Side-chain changes in a minibinder against UPF0235 protein P24_06182

The target, UPF0235 protein P24_06182 from Pseudomonadota: MPDGLRVRIRLTPKAAADRIQGLIADDAGDASLKIGVTAPPEDGKANAALLKLLAKSWKLPKSDLTIVLGATDRRKTVEIAGDSGLLMRRLTDWLETIA

The 94-residue starting binder: MDLKERARRFLGMFPAGYHEEYENVLNEFAEKYGKLRKSKNFKKEEAKKVLKDFIEKILNALIPGVSEKDIEIFLKAYMKKFEKEVDEILKEKQ

This is the structural model for those sequences.
């Protein structure tokens, strides 16, 4: 049954390029994908750029991606609609491409 | 934060809804690693084995037909970050 997959994000607006920089850990060891976008943070522009970048990178419809936590925070959770097992496989294959 | 939530955040990628086998694997990892961190005999090699076992089980719980290649990709992505944490724990114990 589809239940979706959630991914933790650390977003940097006004970065030099739109780029997924890799996995990082915070002080507690919690993992996030560190992502930069050139768009500014105002008016949801950085959030829109984030979702566009993820949809392109993961080859998924943008409409399947939603920021479910942290809309106004650099630390966000993005939910991907669909079967969590198939999505996890997709992201595992994708992780190899950014290593 | 309880041990389950902490383990879920360790991966940063997790099912949006309740997933029984995934939750069982999280509980097992949290218990094993928690005990290991408190041990005065804490060793890097044992910690890496616990992480490898966790990754194998969690991917098997989530991905039907997971391959050894999938497990290796995921381990590579997480091992460096995990080893840094382990090294810091070892320095504090000695």
């Amino acid at each position: 049954m589809p239940d979706g997959l959630r991914v933790r994000i650390r977003l940097t607006p006004k970065a030099a390029a739109d780029r997924i920089q890799g996995l990082i850990a915070d002080d507690a060891g919690d993992a996030s994908l560190k992502i930069g976008v050139t768009a500014p943070p105002e008016d949801g522009k950085a959030n829109a750029a984030l979702l566009k970048l993820l949809a392109k990178s993961w080859k998924l419809p943008k409409s399947d991606l939603t920021i479910v936590l942290g809309a106004t925070d650099r630390r966000k959770t993005v939910e991907i609609a669909g079967d969590s097992g198939l999505l996890m496989r997709r992201l595992t294959d994708w992780l190899e491409t950014i290593a | 934060m309880d041990l389950k939530e902490r383990a879920r955040r360790f991966l940063g990628m997790f099912p949006a809804g309740y997933h029984e086998e995934y939750e069982n694997v999280l509980n097992e990892f949290a218990e094993k690693y928690g005990k290991l961190r408190k041990s005065k005999n804490f060793k890097k090699e044992e910690a890496k084995k616990v992480l490898k076992d966790f990754i194998e089980k969690i991917l098997n719980a989530l991905i039907p037909g997971v391959s050894e290649k999938d497990i290796e990709i995921f381990l590579k992505a997480y091992m460096k970050k995990f080893e840094k944490e382990v090294d810091e724990i070892l320095k504090e114990k000695q």

The site combined a strand edge with a hydrophobic helix face. Binder G12, F14 and A16 made backbone hydrogen bonds to target R8, R6 and G4, while binder M13 and residues from helices 3 and 4 covered target M88, L91, T92 and L95. Binder helix 4 also reached target L23, A25 and A31, and binder R9 formed a salt bridge with target D30. All structures and binding effects here are model predictions, and experiments might show otherwise.

1. The first mutant combined L62F and K81E. Binder L62, in helix 3, had touched target M88, while K81, in helix 4, lay against target A25 and A31 and hydrogen-bonded to the G29 backbone. Predicted affinity rose, making this the best design so far. F62 reached target S84 and G85 as well as M88, and E81 sat against target A25 and G29 without the hydrogen bond. Wider coverage of the helix may have helped, but neither change was tested alone.

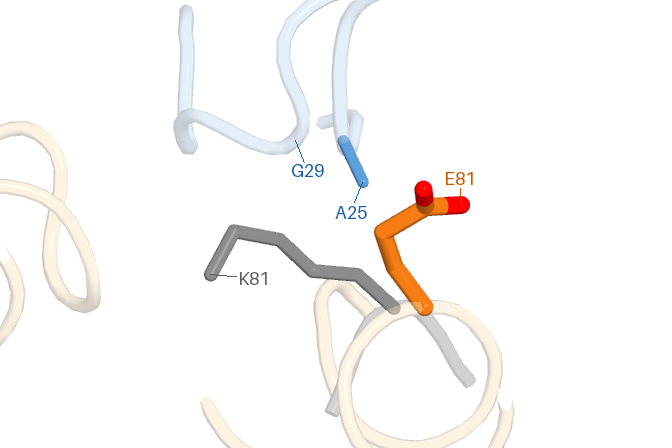
K81E near target A25 and G29, with the old binder laid onto the new pose, the old side chain gray, the new one orange and target residues blue. In every panel, a dashed line is a polar contact in that particular model; a bond that most other predictions lack is treated as absent in the text.

2. F14I and P15D both fell in the binder's strand. F14 had paired with the backbone of target R6 and rested against R6 and R8, and P15 grazed target D3, G4, L5 and S84. Predicted affinity fell sharply, and the complex could not be modelled reliably. An aspartate near target D3 might be repelled, though the isoleucine could also have contributed.

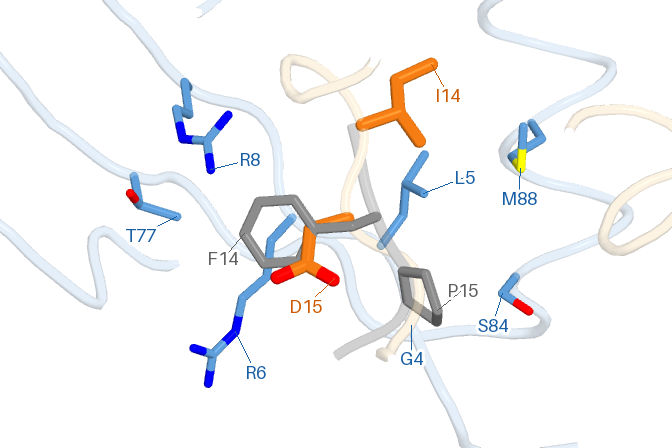
F14I and P15D beside target G4, L5, R6, R8 and S84.

3. Next came G17H, F62W and Y78I. Binder loop residue G17 had only brushed target D3, F62 covered target S84, G85 and M88, and Y78 in helix 4 met target A25 and G29 to A31, hydrogen-bonding to the G29 backbone. The result was a large fall in predicted affinity. No dependable binding geometry emerged, so crowding by the bulky tryptophan, or loss of glycine's flexibility, is only a guess.

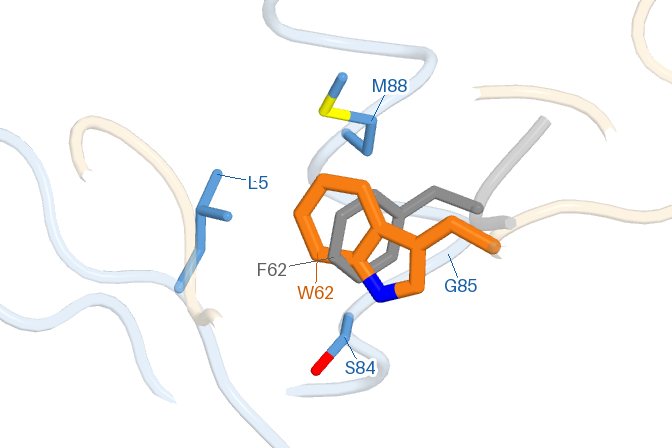
F62W with target L5, S84, G85 and M88.

4. This mutant carried R9N, M13N and G17H. Binder R9, in helix 1, had held the salt bridge to target D30 and a backbone bond to A31. M13 nestled among target V7, M88, L91 and L95, and G17 skimmed target D3. Predicted affinity dropped steeply, leaving the binder's placement uncertain. Asparagine is a poor match for both a charge pair and a hydrophobic pocket, so either substitution is a plausible cause, and G17H cannot be excluded.

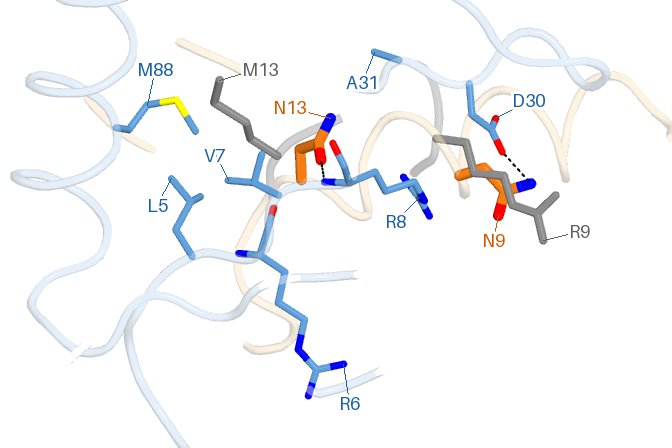
M13N and R9N among target V7, R8, D30, A31 and M88.

5. R9H and P15S replaced the binder arginine paired with target D30 and the proline lying lightly against target D3 to L5 and S84. Predicted affinity fell far below that of the best design so far, with no trustworthy complex to inspect. Histidine is shorter than arginine and mostly neutral, so it probably could not keep the salt bridge. Serine may also have loosened a backbone that proline had restrained.

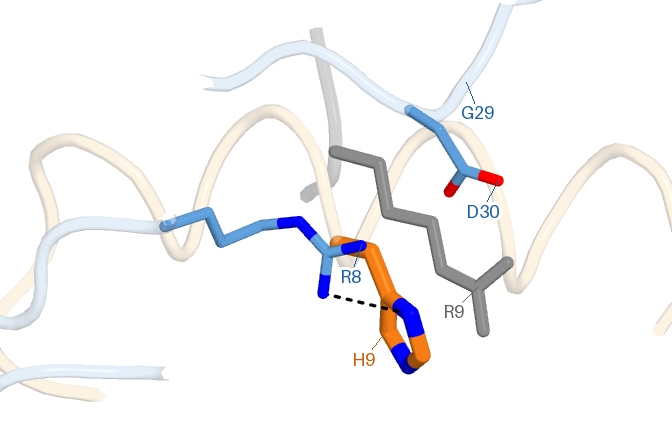
R9H near target R8, G29 and D30.

6. F62L restored the starting leucine, and I63V shortened the adjacent loop residue. F62 had contacted target S84, G85 and M88, and I63 target M88 and R89. Predicted affinity went up, and this became the best design so far, with K81E retained. L62 touched only M88, and V63 kept the isoleucine's partners. Binder P64 now met target G85, and the backbones of P64 and G65 hydrogen-bonded to target R89. The smaller side chains may have let the loop settle closer to the helix.

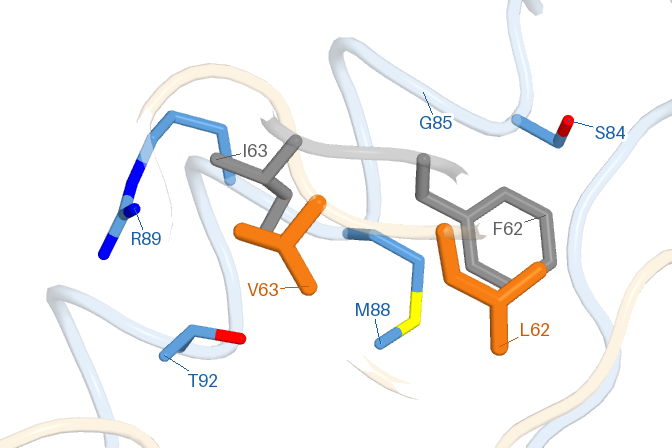
F62L and I63V against target S84, G85, M88, R89 and T92.

7. F14Y, V63R and E81M were made together. Binder F14 had lain along target R6 and R8, V63 against target M88 and R89, and E81 against target A25. Predicted affinity fell. Y14 kept the same contacts and M81 added target I24 and A31, but R63 gave up M88 and put its positive charge beside target R89. The bond from binder P64 to R89 also disappeared, so repulsion at this loop is a likely contributor.

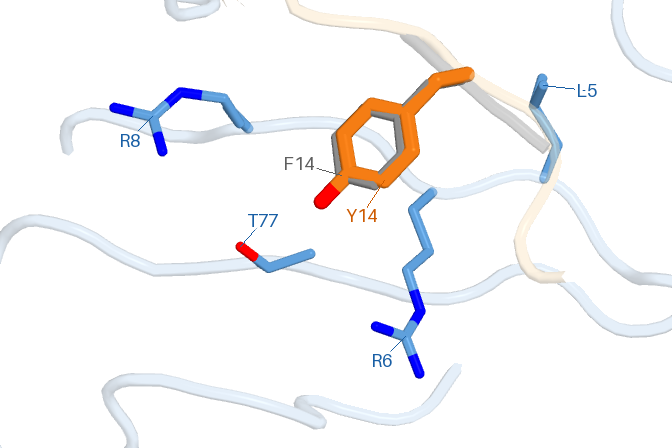
F14Y beside target L5, R6, R8 and T77.

8. The changes here were L59V, G65Y and I73Y. Binder L59 had made glancing contact with target M88, the G65 backbone bonded to target R89, and I73 in helix 4 leaned on target L95 and E96. A steep fall in predicted affinity followed, without a credible bound structure. Glycine allows backbone angles that tyrosine disfavors, so the loop may have been distorted, although extra bulk at 73 is another candidate.

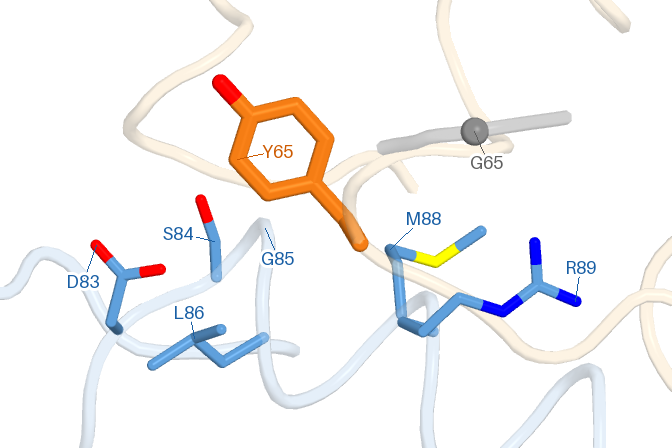
G65Y near target G85, M88 and R89, with the mutant laid onto the earlier design's pose.

9. R9Q, A16I and E81F spanned the interface. Binder R9 had paired with target D30, and E81 touched target A25. A16, just past the binder's strand, bonded to the target G4 backbone and fitted against R6 and E79. Predicted affinity was much lower, and the binding mode was unresolved. Glutamine cannot supply a salt bridge, and a branched isoleucine may have fitted poorly at the end of the strand pairing.

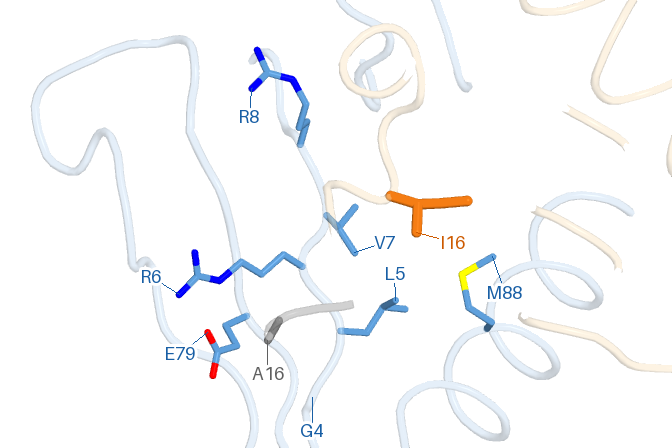
A16I near target G4, R6 and E79, with the mutant laid onto the earlier design's pose.

10. L62Q was paired with K69R. Binder L62 had rested on target M88, and K69 in helix 4 formed a salt bridge with target E96. Predicted affinity fell a long way. Both new residues kept those contacts, and only a backbone bond from binder G17 to target D3 was lost, which hardly explains so large a fall. Placing a polar amide against M88 may have been costly.

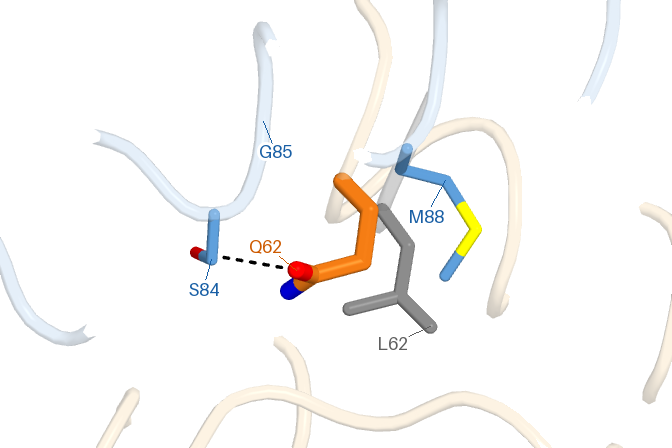
L62Q facing target S84, G85 and M88.

11. Another mutant brought together A16S, L62M and P64V. Binder A16 had adjoined target G4, R6 and E79, L62 met target M88, and P64 touched target G85 while its backbone bonded to R89. Predicted affinity declined. S16 added hydrogen bonds to target G4 and E79 but no longer lay against R6, M62 stayed on M88, and V64 lost G85. The new bonds apparently did not make up for poorer packing or a more flexible loop.

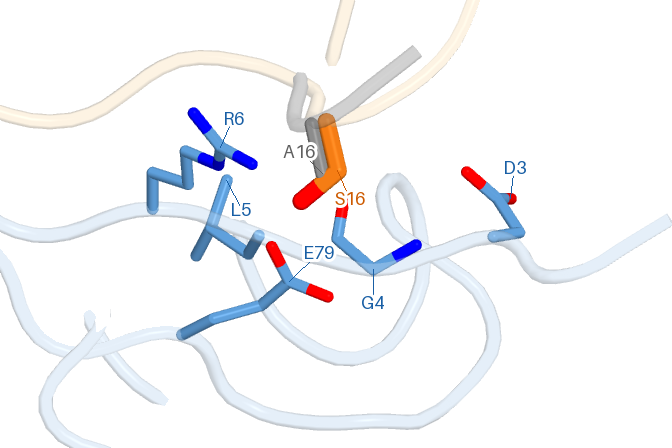
A16S with target D3, G4, R6 and E79.

12. G12A and A77E enlarged two small binder residues. G12 had made a backbone bond to target R8, and A77 in helix 4 sat against target L23. Predicted affinity plunged, and the binder could not be placed with confidence. Even a methyl group might disturb the loop entering the strand, while glutamate would bring a charge up to a hydrophobic leucine.

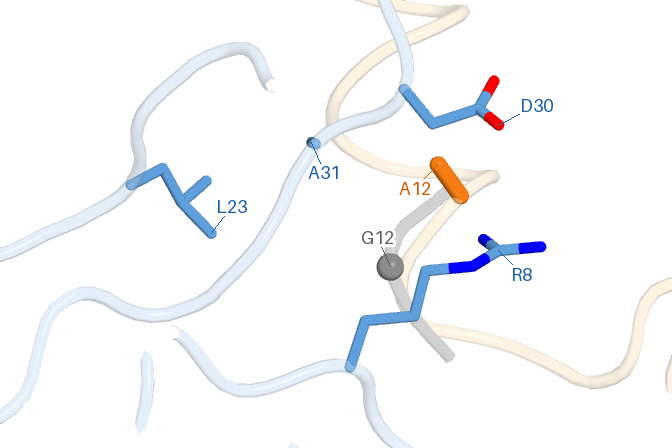
G12A among target R8, L23, D30 and A31.

13. R9A and Y18F altered the binder's partner for target D30 and a loop tyrosine at the fringe of target D3. Predicted affinity fell heavily, and no reliable complex was obtained. Since Y18F removed only a peripheral hydroxyl, the missing salt bridge is the likelier cause. N, H, Q and A at position 9 had now all accompanied large falls, though always alongside other changes.

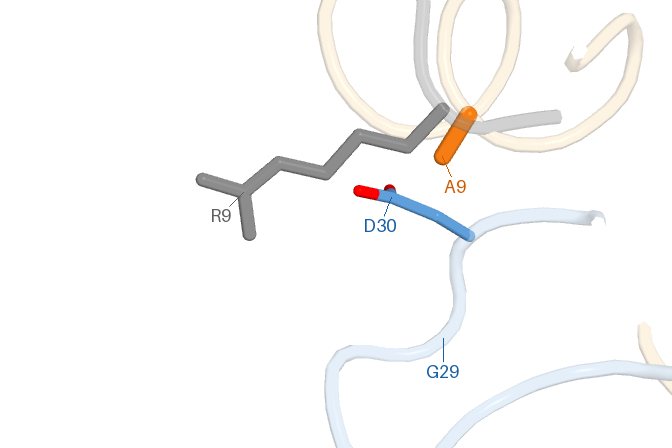
R9A next to target G29 and D30.

14. H19L came with D70E. Binder loop residue H19 had scarcely reached target D3 and S84, while D70 in helix 4 formed a salt bridge with target R89, touched T92 and lay near D93. There was a large drop in predicted affinity. L19 remained peripheral and E70 kept the salt bridge, but binder P64, G65 and K69 lost contacts with target G85, R89 and E96, respectively. The longer acid may have shifted this region, though the contacts explain the drop only partly.

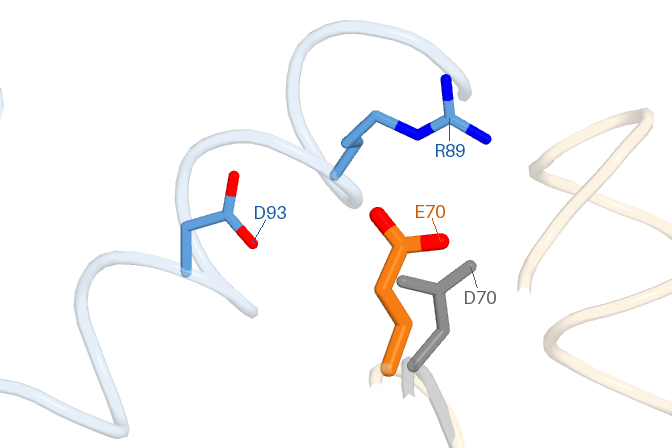
D70E with target R89 and D93, the old binder laid onto the new pose.

15. F14E, I58A and Y78N each replaced a sizeable binder side chain. F14 had covered target R6 and R8, I58 in helix 3 had no lasting target contact, and Y78 met target A25 and A31 and bonded to the G29 backbone. Predicted affinity rose greatly, and this became the best design so far. E14 kept only the backbone bond to R6, and N78 made little contact. However, binder A77 gained a backbone bond to target A25, E81 reached target D26, and P15 settled against target S84. A smaller residue at 78 may have let helix 4 approach, and glutamate may suit the nearby target arginines, although no salt bridge appeared. No single change can take the credit.

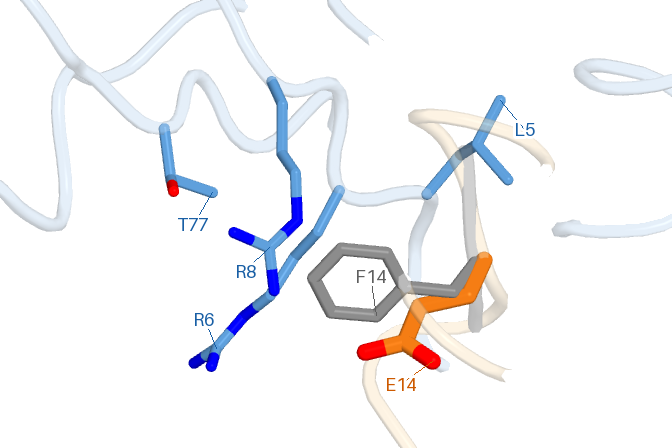
F14E beside target L5, R6, R8 and T77.

16. R6H, A16Q and F74Y were made on that background. Binder R6 had hydrogen-bonded to the target G29 backbone, A16 adjoined target G4, R6 and E79, and F74 in helix 4 contacted target L23, T92 and L95. Predicted affinity was essentially unchanged, so the changes were not kept. H6 had no persistent contact, Q16 gained a hydrogen bond to target R6 but left E79, and Y74 gained one to target T92 but left L95. Gains and losses may have cancelled.

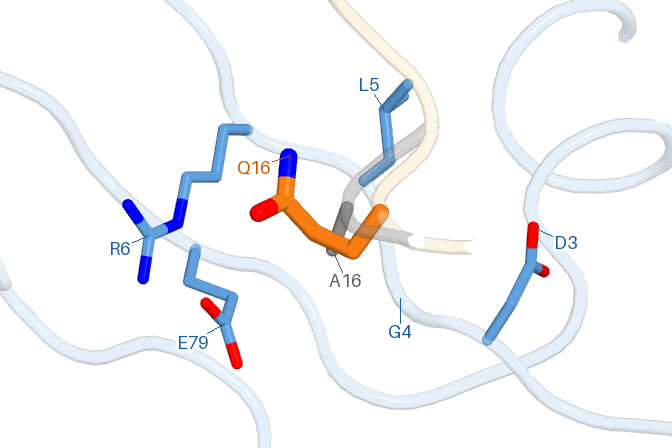
A16Q with target D3, G4, R6 and E79.

The best design overall was mutant 15, which differed from the start by F14E, I58A, I63V, Y78N and K81E and had much higher predicted affinity and a confidently modelled interface: MDLKERARRFLGMEPAGYHEEYENVLNEFAEKYGKLRKSKNFKKEEAKKVLKDFIEKALNALVPGVSEKDIEIFLKANMKEFEKEVDEILKEKQ

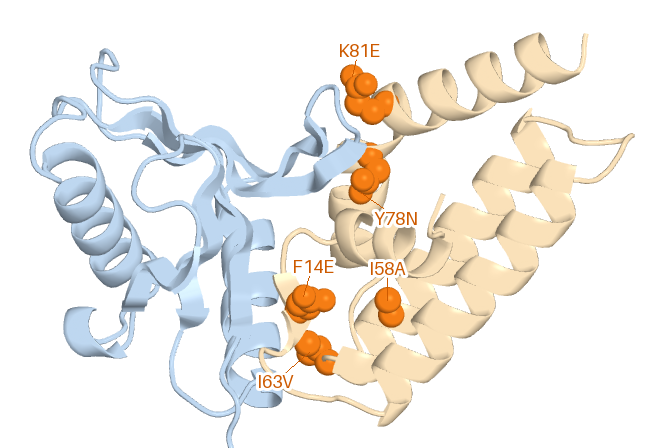
The final complex, with the target pale blue, the binder pale orange and side chains that differ from the start as orange spheres.

The predictions favored a binder that pairs its backbone with the target's strand edge through positions 12, 14 and 16, keeps arginine at 9 for target D30, and sets hydrophobic M13 among target V7, M88 and L91. Glycine at 12 and proline at 15 looked worth keeping. Position 14 needed no aromatic ring and accepted glutamate, while 16 suited alanine and appeared to tolerate glutamine.

Against target M88 and R89, the preference was for modest hydrophobic residues, binder L62 and V63, followed by an intact P64 and G65. Along binder helix 4, it was for an aromatic residue at 74, alanine at 77 against target L23, the smaller asparagine at 78 and glutamate at 81. The predictions argued against losing the charge at 9, putting polar residues at 13 or 62, placing a positive charge at 63 beside target R89, or adding bulk at 12, 65 or 77. Every mutant carried several changes, so these preferences for individual positions remain inferences.